# Changes at the interface between a helical minibinder and FlgN

The target is the flagellar protein FlgN from Clostridium.

Target sequence: MNNKLNDILIKEKQAIGEVLNLLEQQYNLIVKDDALGLESIISNIEKSNKEIAIVEMERRKITKGRSMKEVIDEYKDKELEKNYDDCIMLLEETKMQKDSNSILLKQALNYTNAMINMLKPQDKGAINTYNSYGKIRR

Starting binder sequence, the first baseline: MSEEEKEKLEKKLEKKIKELEKLKKVYEKMAEKEEDDPLGPIFEIFPDIAKNQVIAVALKLKKVMLL

Structure prediction before any mutation:
């Protein structure tokens, strides 16, 4: 159990770190107004999200409703504690990066929609659908 | 780019948006599972990440439409 849980946390740490790295790349691509680049990393982000989900569900099966604090205190395993703390730190950084990217993406979409409305006064259903995505928050 | 190439690209991007919307719903369902642990909220970020992905594809689609 202890070695298996530690291996799972190492995999989770690596997977969260990869999502964070991809979201940092996404941020830079938004700033550069690089729509081709933004599209090009989508599959990598999807793959990384799937890996996190798989590993996190495996962690939950092993801990069976016990908190990681209870498990770490029971086994007194410093490597387990460090890998868990690393996962928490990476998750918090990922939350911050995701929120920053969301703000910039919404601003970029709103600007592009305004340009389209100015150049093409007649709305099509497809354009209206994508407008609503830019207004999901707020 | 030709009008045929533009239309083909637009349809491809629209299909990708629909795929990402379905994935977002899967993630929303995963996030409904409670976990009383600091890593528990990890599923709560996935719907927002998928939403950002939808917006990113929508940006490319709209720029193609302006060509």
């Amino acid at each position: 159990m202890n070695n298996k849980l530690n291996d799972i946390l190492i995999k989770e740490k690596q997977a969260i770190g990869e999502v964070l790295n991809l979201l940092e790349q996404q941020y830079n691509l938004i700033v550069k107004d690089d729509a081709l680049g933004l599209e090009s990393i989508i599959s990598n982000i999807e793959k990384s999200n799937k890996e996190i989900a798989i590993v996190e569900m495996e962690r939950r099966k092993i801990t069976k409703g016990r908190s990681m604090k209870e498990v770490i205190d029971e086994y007194k395993d410093k490597e387990l504690e460090k890998n868990y703390d690393d996962c928490i730190m990476l998750l918090e950084e990922t939350k911050m990066q995701k929120d920053s990217n969301s703000i910039l993406l919404k601003q970029a979409l709103n600007y592009t929609n305004a340009m389209i409305n100015m150049l093409k006064p007649q709305d099509k259903g497809a354009i209206n659908t994508y407008n609503s995505y830019g207004k999901i928050r707020r | 780019m030709s009008e045929e190439e533009k239309e083909k690209l637009e349809k491809k991007l629209e299909k990708k948006i629909k795929e990402l919307e379905k994935l977002k719903k899967v993630y929303e369902k995963m996030a409904e599972k409670e976990e009383d642990d600091p890593l528990g909220p990890i599923f709560e970020i996935f719907p927002d990440i998928a939403k950002n992905q939808v917006i990113a594809v929508a940006l490319k689609l709209k720029k193609v439409m302006l060509l």

Both the structures and the outcomes described here are computed by a structural model, not measured; they are likely but unverified.

## The second helix, from Ile49 to Met65

The first step combines three substitutions in the binder's second helix: Ile49Asn, Lys51Trp and Met65Tyr. As a variant of the baseline, this design is predicted to be a much weaker binder of the target, so the baseline stays as it is. In the baseline, Ile49 rests against the target's Leu23 and Lys98, Lys51 lies near the like-charged Lys106 of the target, and the backbone of Met65 hydrogen-bonds to the target's Lys120. The model does not settle on a reliable placement for the variant, so its new contacts cannot be read. Polar Asn49 is probably a poorer partner for the target's Leu23, but the three effects cannot be separated.

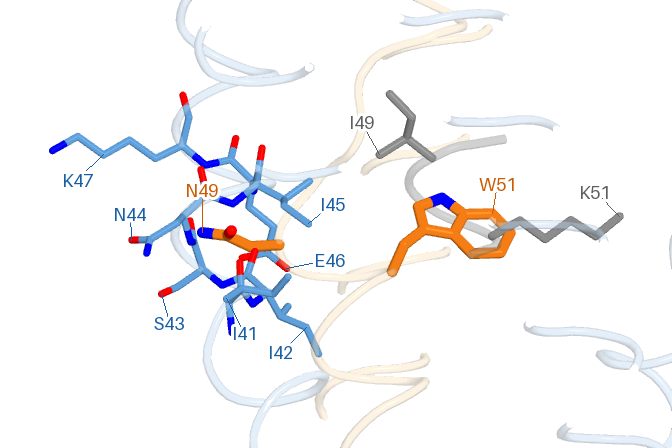
Close-up of Ile49Asn and Lys51Trp, with the old side chains in gray, the new ones in orange and target residues including Ile42, Ile45 and Glu46 in blue; the variant is laid onto the earlier design's pose. The close-ups each come from a single predicted structure, whose polar contacts are dashed; a bond that most other predictions lack is treated as absent in the text.

## Between the two helices

The next step joins Glu21Trp and Tyr27Arg, both in the first helix, with Ala58Glu in the second. The interface with the target after these substitutions is predicted to be about as stable as before, and the baseline is kept. Residue 21 has no steady contact with the target either way. Tyr27 only grazes the target's Glu46, Asn49 and Lys50, and Arg27 loses even that. At position 58, contact moves from the target's Tyr130 to its Leu109. Elsewhere, the binder's Leu23 lets go of the target's Glu46 while Lys12 gains a salt bridge with Glu39, so small losses and gains may cancel out.

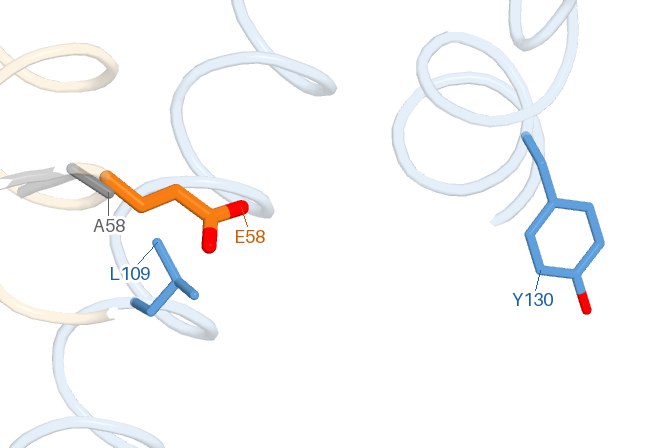
Close-up of Ala58Glu, with the target's Leu109 and Tyr130.

Glu19Lys in the first helix and Ile45Leu in the second come together in this step. If both were made, binding to the target would probably be improved, and the pair is carried forward into the baseline. Neither Glu19 nor Lys19 holds a steady contact. Ile45 touches the target's Leu91, Lys95 and Lys98; Leu45 keeps Leu91 and Lys95 but exchanges Lys98 for Thr94. Nearby, the binder's Lys16 gives up a salt bridge with the target's Glu46 and rests on Ile42 instead. Leucine has the same size and greasiness as isoleucine but a different shape, which may suit this patch better. The pair does not show which substitution matters more.

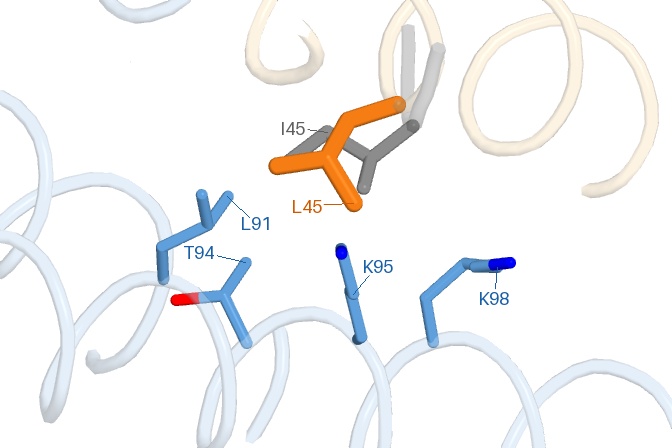
Close-up of Ile45Leu, with the target's Leu91, Thr94, Lys95 and Lys98.

Now Asp36Asn in the loop is tried with Leu59Glu and Lys60Gly in the second helix. Predicted binding by this variant falls far behind that of the baseline, which remains unchanged. Residue 36 brushes the target's Ser67 before and after. Glu59 still touches the target's Ala108, Leu109 and Thr112, and adds a hydrogen bond to Thr112. The clearer loss is at position 60: Lys60 contacts Ala35 and Glu39 and forms a salt bridge with Glu39, whereas Gly60 only grazes Ala35. Glycine has no side chain to cover this surface, a plausible part of the large drop, though the trio leaves the blame shared.

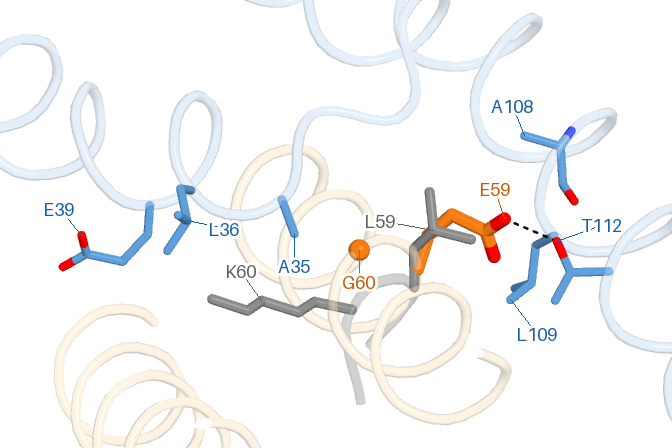
Close-up of Leu59Glu and Lys60Gly, with target residues including Ala35, Glu39, Leu109 and Thr112.

Lys62Arg is a single substitution near the end of the second helix. As a variant of the baseline, it is predicted to bind the target about equally well, and it is not carried forward. Lys62 touches the target's Leu109, Thr112, Asn113 and Ile116 and hydrogen-bonds to Asn113. Arg62 keeps that hydrogen bond and the contacts with Thr112 and Ile116. Both side chains are long and positively charged, which probably explains the small effect.

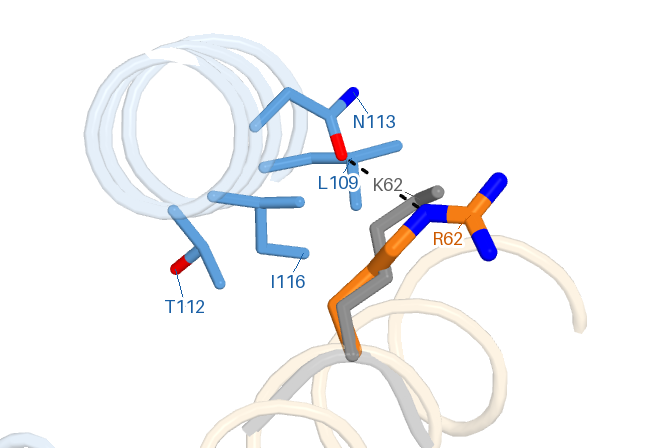
Close-up of Lys62Arg, with the target's Leu109, Thr112, Asn113 and Ile116.

## The first helix and the start of the second

Leu23Ile and Tyr27Leu, both in the first helix, form the next step. The interface with the target after this pair is predicted to be much less stable, and the baseline stands. Leu23 rests on the target's Glu46, while Ile23 only grazes it; Tyr27's light touch on Glu46 and Asn49 disappears with Leu27. In the loop, the binder's Glu35 also loses its salt bridge with the target's Arg59, and Asp37 its contact with Met68. The loss of that charge pair may contribute, but the direct changes look modest for so large a drop.

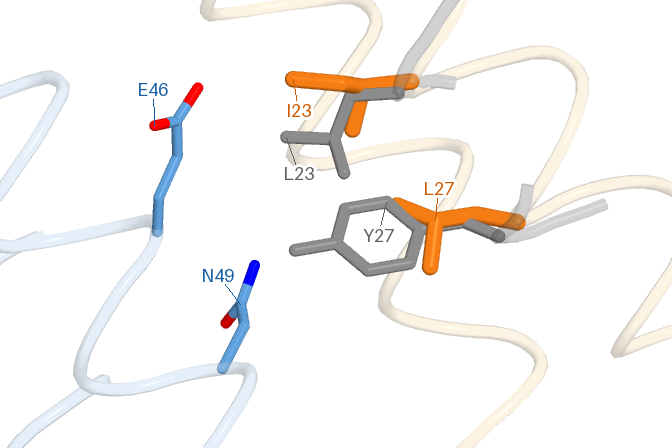
Close-up of Leu23Ile and Tyr27Leu, with the target's Glu46 and Asn49.

This step combines Lys6Asn in the first helix with Leu39Val and Ala58Gly in the second. If all three were made, binding to the target would probably be badly compromised, so none is kept. Lys6 sits near the like-charged Lys120 of the target, and Asn6 has no steady contact. Ala58's faint touch on Leu109 vanishes with Gly58. Leu39 reaches the target's Glu12, Arg59, Tyr84, Cys87 and Ile88, but Val39 keeps only Tyr84. Valine is smaller and probably covers too little of this surface, although the other two substitutions may also matter.

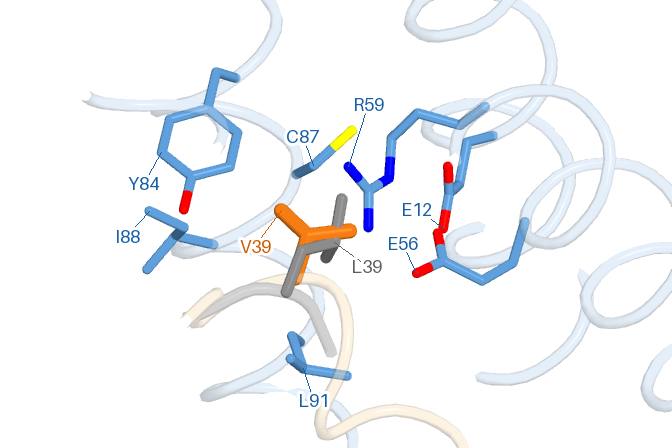
Close-up of Leu39Val, with target residues including Glu12, Arg59, Tyr84, Cys87 and Ile88.

Leu45Ala and Lys63Met, both in the second helix, are made together here. Binding by the double variant is predicted to trail that of the baseline by a wide margin, and the baseline is retained. Leu45 contacts the target's Leu91, Thr94 and Lys95; Ala45 only skims Lys95 and Lys98. Lys63 forms a salt bridge with the target's Asp33, which uncharged Met63 cannot replace. Lost greasy contact and lost charge pairing are both plausible causes, and this step cannot divide them.

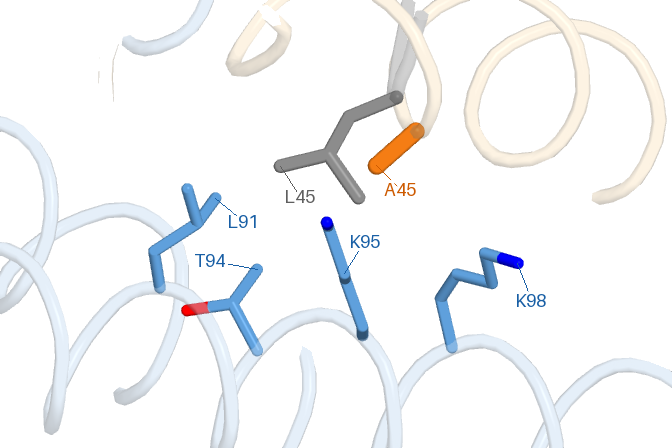
Close-up of Leu45Ala, with the target's Leu91, Thr94, Lys95 and Lys98.

Leu39Ala is tested alone. As a variant of the baseline, it is predicted to be a much weaker binder of the target, and the baseline does not change. The five target residues touched by Leu39 shrink to a faint touch on Ile88. The neighboring Asp37 of the binder also loses its contact with the target's Met68 and its hydrogen bond to that residue's backbone. A new salt bridge from the binder's Glu34 to the target's Arg60 does not appear to compensate. The small alanine side chain probably leaves much of this surface uncovered.

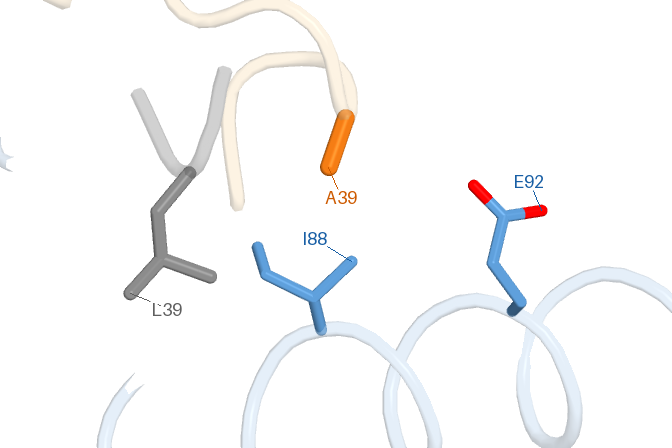
Close-up of Leu39Ala, with the target's Ile88 and Glu92; the old binder is laid onto the new pose.

Tyr27His returns to the first helix as a single substitution. The interface with the target after it is predicted to be less stable, so Tyr27 stays. Tyr27 makes only light contact with the target's Glu46 and Asn49, while His27 gains a hydrogen bond to Glu46. The contacts alone would not suggest a loss, and they leave this result unexplained.

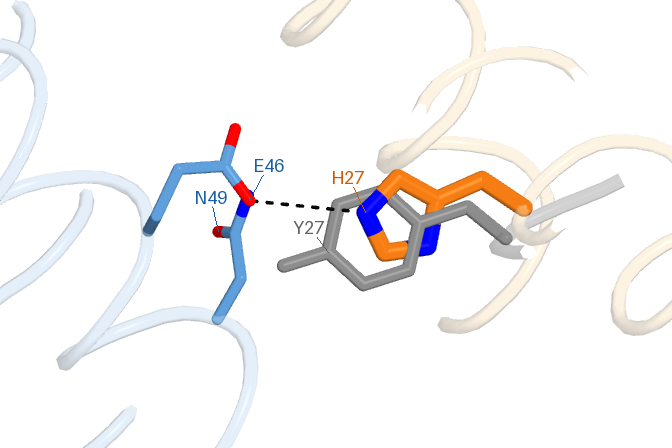
Close-up of Tyr27His, with the target's Glu46 and Asn49.

## From Leu59 back to Leu39

Leu59Phe lies in the later part of the second helix. If it were made, binding to the target would probably be little changed, and the baseline is kept. Leu59 touches the target's Ala108, Leu109 and Thr112. Phe59 holds on to Ala108 and Thr112 and reaches Ala35 and Leu38, while the binder's Ala58 takes up contact with Leu109. Both side chains are greasy, so the larger ring may simply trade one set of nonpolar contacts for another.

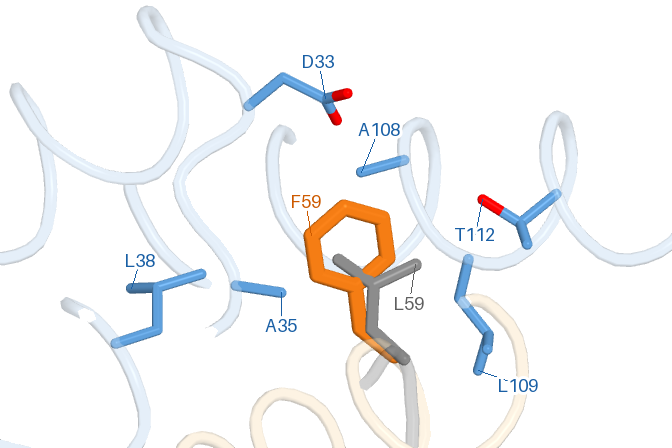
Close-up of Leu59Phe, with target residues including Ala35, Leu38, Ala108, Leu109 and Thr112.

Leu23Tyr changes the first helix alone. Predicted binding by this variant trails that of the baseline, which keeps Leu23. Both Leu23 and Tyr23 rest on the target's Glu46, so the listed contacts do not explain the loss. Tyrosine is bulkier and more polar, and may fit less comfortably here.

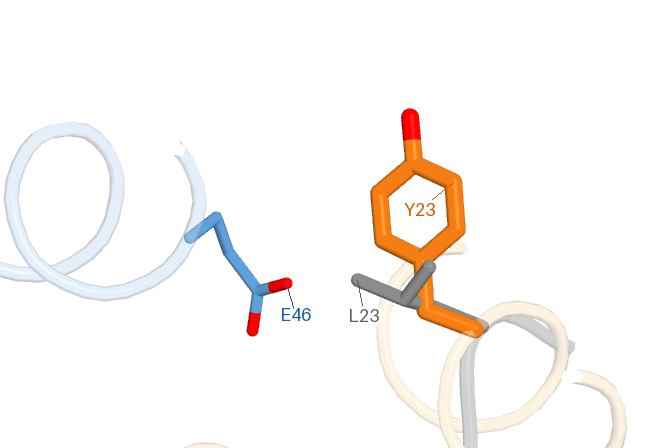
Close-up of Leu23Tyr, with the target's Glu46.

Leu39Ile is the next single substitution, at the start of the second helix. As a variant of the baseline, it is predicted to be a weaker binder of the target, and Leu39 remains. Ile39 keeps contact with the target's Glu12, Tyr84, Cys87 and Ile88 but loses Arg59. Its backbone gains a hydrogen bond to Tyr84, while the binder's Asp37 loses its packing against that same residue. Since the two side chains are equal in size, their difference in shape probably matters.

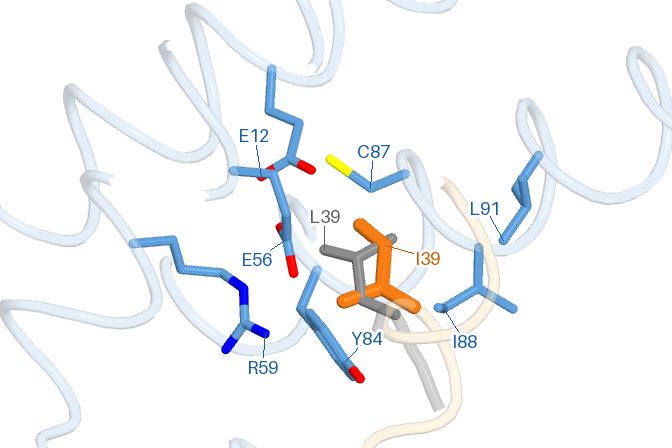
Close-up of Leu39Ile, with target residues including Glu12, Arg59, Tyr84, Cys87 and Ile88.

## The loop and the second helix

Three substitutions come together here: Leu13Glu in the first helix, Asp36Glu in the loop and Leu45Ile in the second helix. The interface with the target after them is predicted to be much less stable, and the baseline is unchanged. Glu13 places a negative charge near the target's Glu39, which Leu13 merely brushes. Glu36 loses Asp36's slight touch on Ser67. Ile45 gives up Thr94 and regains Lys98. Repulsion between Glu13 and Glu39 is a plausible contributor, but no single substitution can be held responsible.

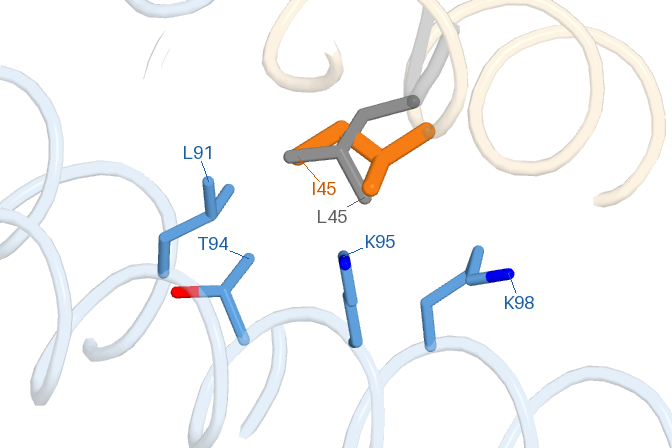
Close-up of Leu45Ile, with the target's Leu91, Thr94, Lys95 and Lys98.

Leu66Asn sits near the binder's tail. If it were made, binding to the target would probably be almost untouched, and it is not carried forward. Leu66 touches the target's Met115 and Ile116, and Asn66 keeps only Ile116. The backbone hydrogen bond from the binder's Met65 to Lys120 is also lost, while Ala56 gains contact with Leu38. The losses look larger than the predicted effect, so this end of the helix may carry little weight.

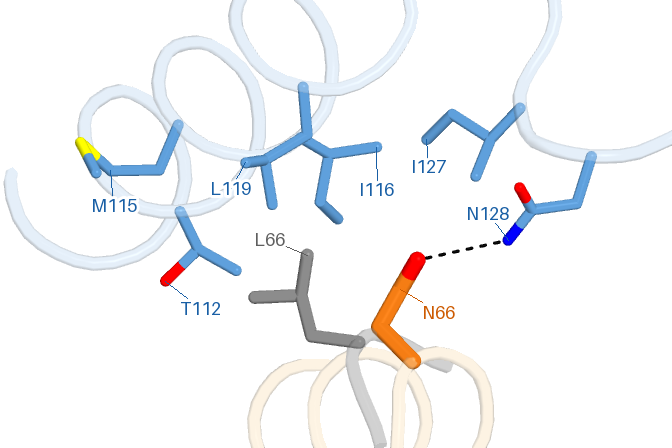
Close-up of Leu66Asn, with target residues including Met115, Ile116 and Leu119.

Lys60Leu is tried alone in the second helix. Predicted binding by this variant surpasses that of the baseline, and Leu60 is carried forward. Lys60 contacts the target's Ala35 and Glu39 and forms a salt bridge with Glu39. Leu60 gives up the salt bridge but still touches both residues and adds Leu36. A greasy side chain probably suits Ala35 and Leu36 better than a charged one, enough to outweigh the lost charge pair. The binder's Lys16 also moves into contact with Glu39.

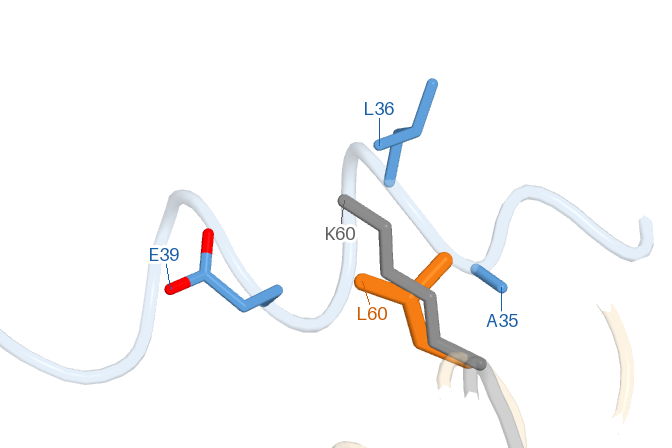
Close-up of Lys60Leu, with the target's Ala35, Leu36 and Glu39.

Glu34Thr in the loop joins Pro41Glu and Ala50Gln in the second helix. As a variant of the baseline, this design is predicted to be a stronger binder of the target, and all three substitutions are carried forward. Residue 34 grazes the target's Arg60 before and after, and Gln50 adds only a faint touch on Glu46. The clearest new contact is at position 41, where Pro41 barely meets the target's Lys95 but Glu41 forms a salt bridge with it, despite lying near the like-charged Glu92. That charge pair may help, though the gain belongs to the trio.

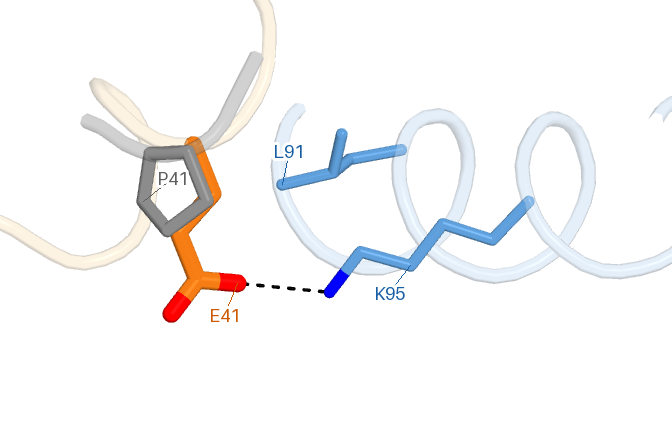
Close-up of Pro41Glu, with the target's Leu91 and Lys95.

## The final design

The last baseline is the overall best, predicted to bind far better than the starting design. It carries Glu19Lys, Glu34Thr, Pro41Glu, Ile45Leu, Ala50Gln and Lys60Leu.

Final binder sequence: MSEEEKEKLEKKLEKKIKKLEKLKKVYEKMAEKTEDDPLGEIFELFPDIQKNQVIAVALLLKKVMLL

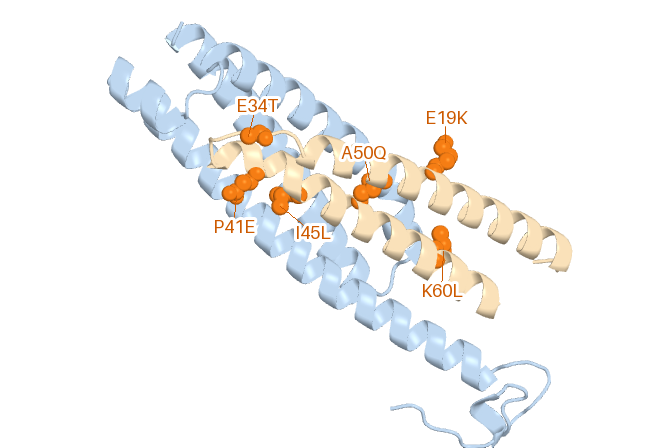
The whole final complex, with the target in pale blue, the binder in pale orange and the side chains that differ from the start as orange spheres.

## What this target wants from a binder

The predictions favor a second helix with well-fitted greasy side chains. Position 39 is the clearest case: leucine is preferred, isoleucine alone costs binding and alanine alone costs much more. Leucine also looks best at position 45, facing the target's Leu91, Thr94 and Lys95, though every change there came with others. At position 60, leucine against Ala35, Leu36 and Glu39 is favored over lysine, while glycine belongs to a trio that does much worse. Position 59 accepts leucine or phenylalanine; glutamate there appears only in that same poor trio.

Charge helps where it meets its opposite. Glu41 facing the target's Lys95 and Lys63 facing Asp33 are both worth keeping, but neither has been tested alone. At position 62, lysine and arginine serve about equally well beside Asn113.

In the first helix, the predictions favor keeping Leu23 and Tyr27: tyrosine at 23 and histidine at 27 each weaken predicted binding alone, for reasons the contacts do not show. Position 66 is more forgiving. The choices to avoid are a side chain too small to cover the surface at position 39 and, more tentatively, a negative charge near the target's Glu39 or a polar residue at position 49.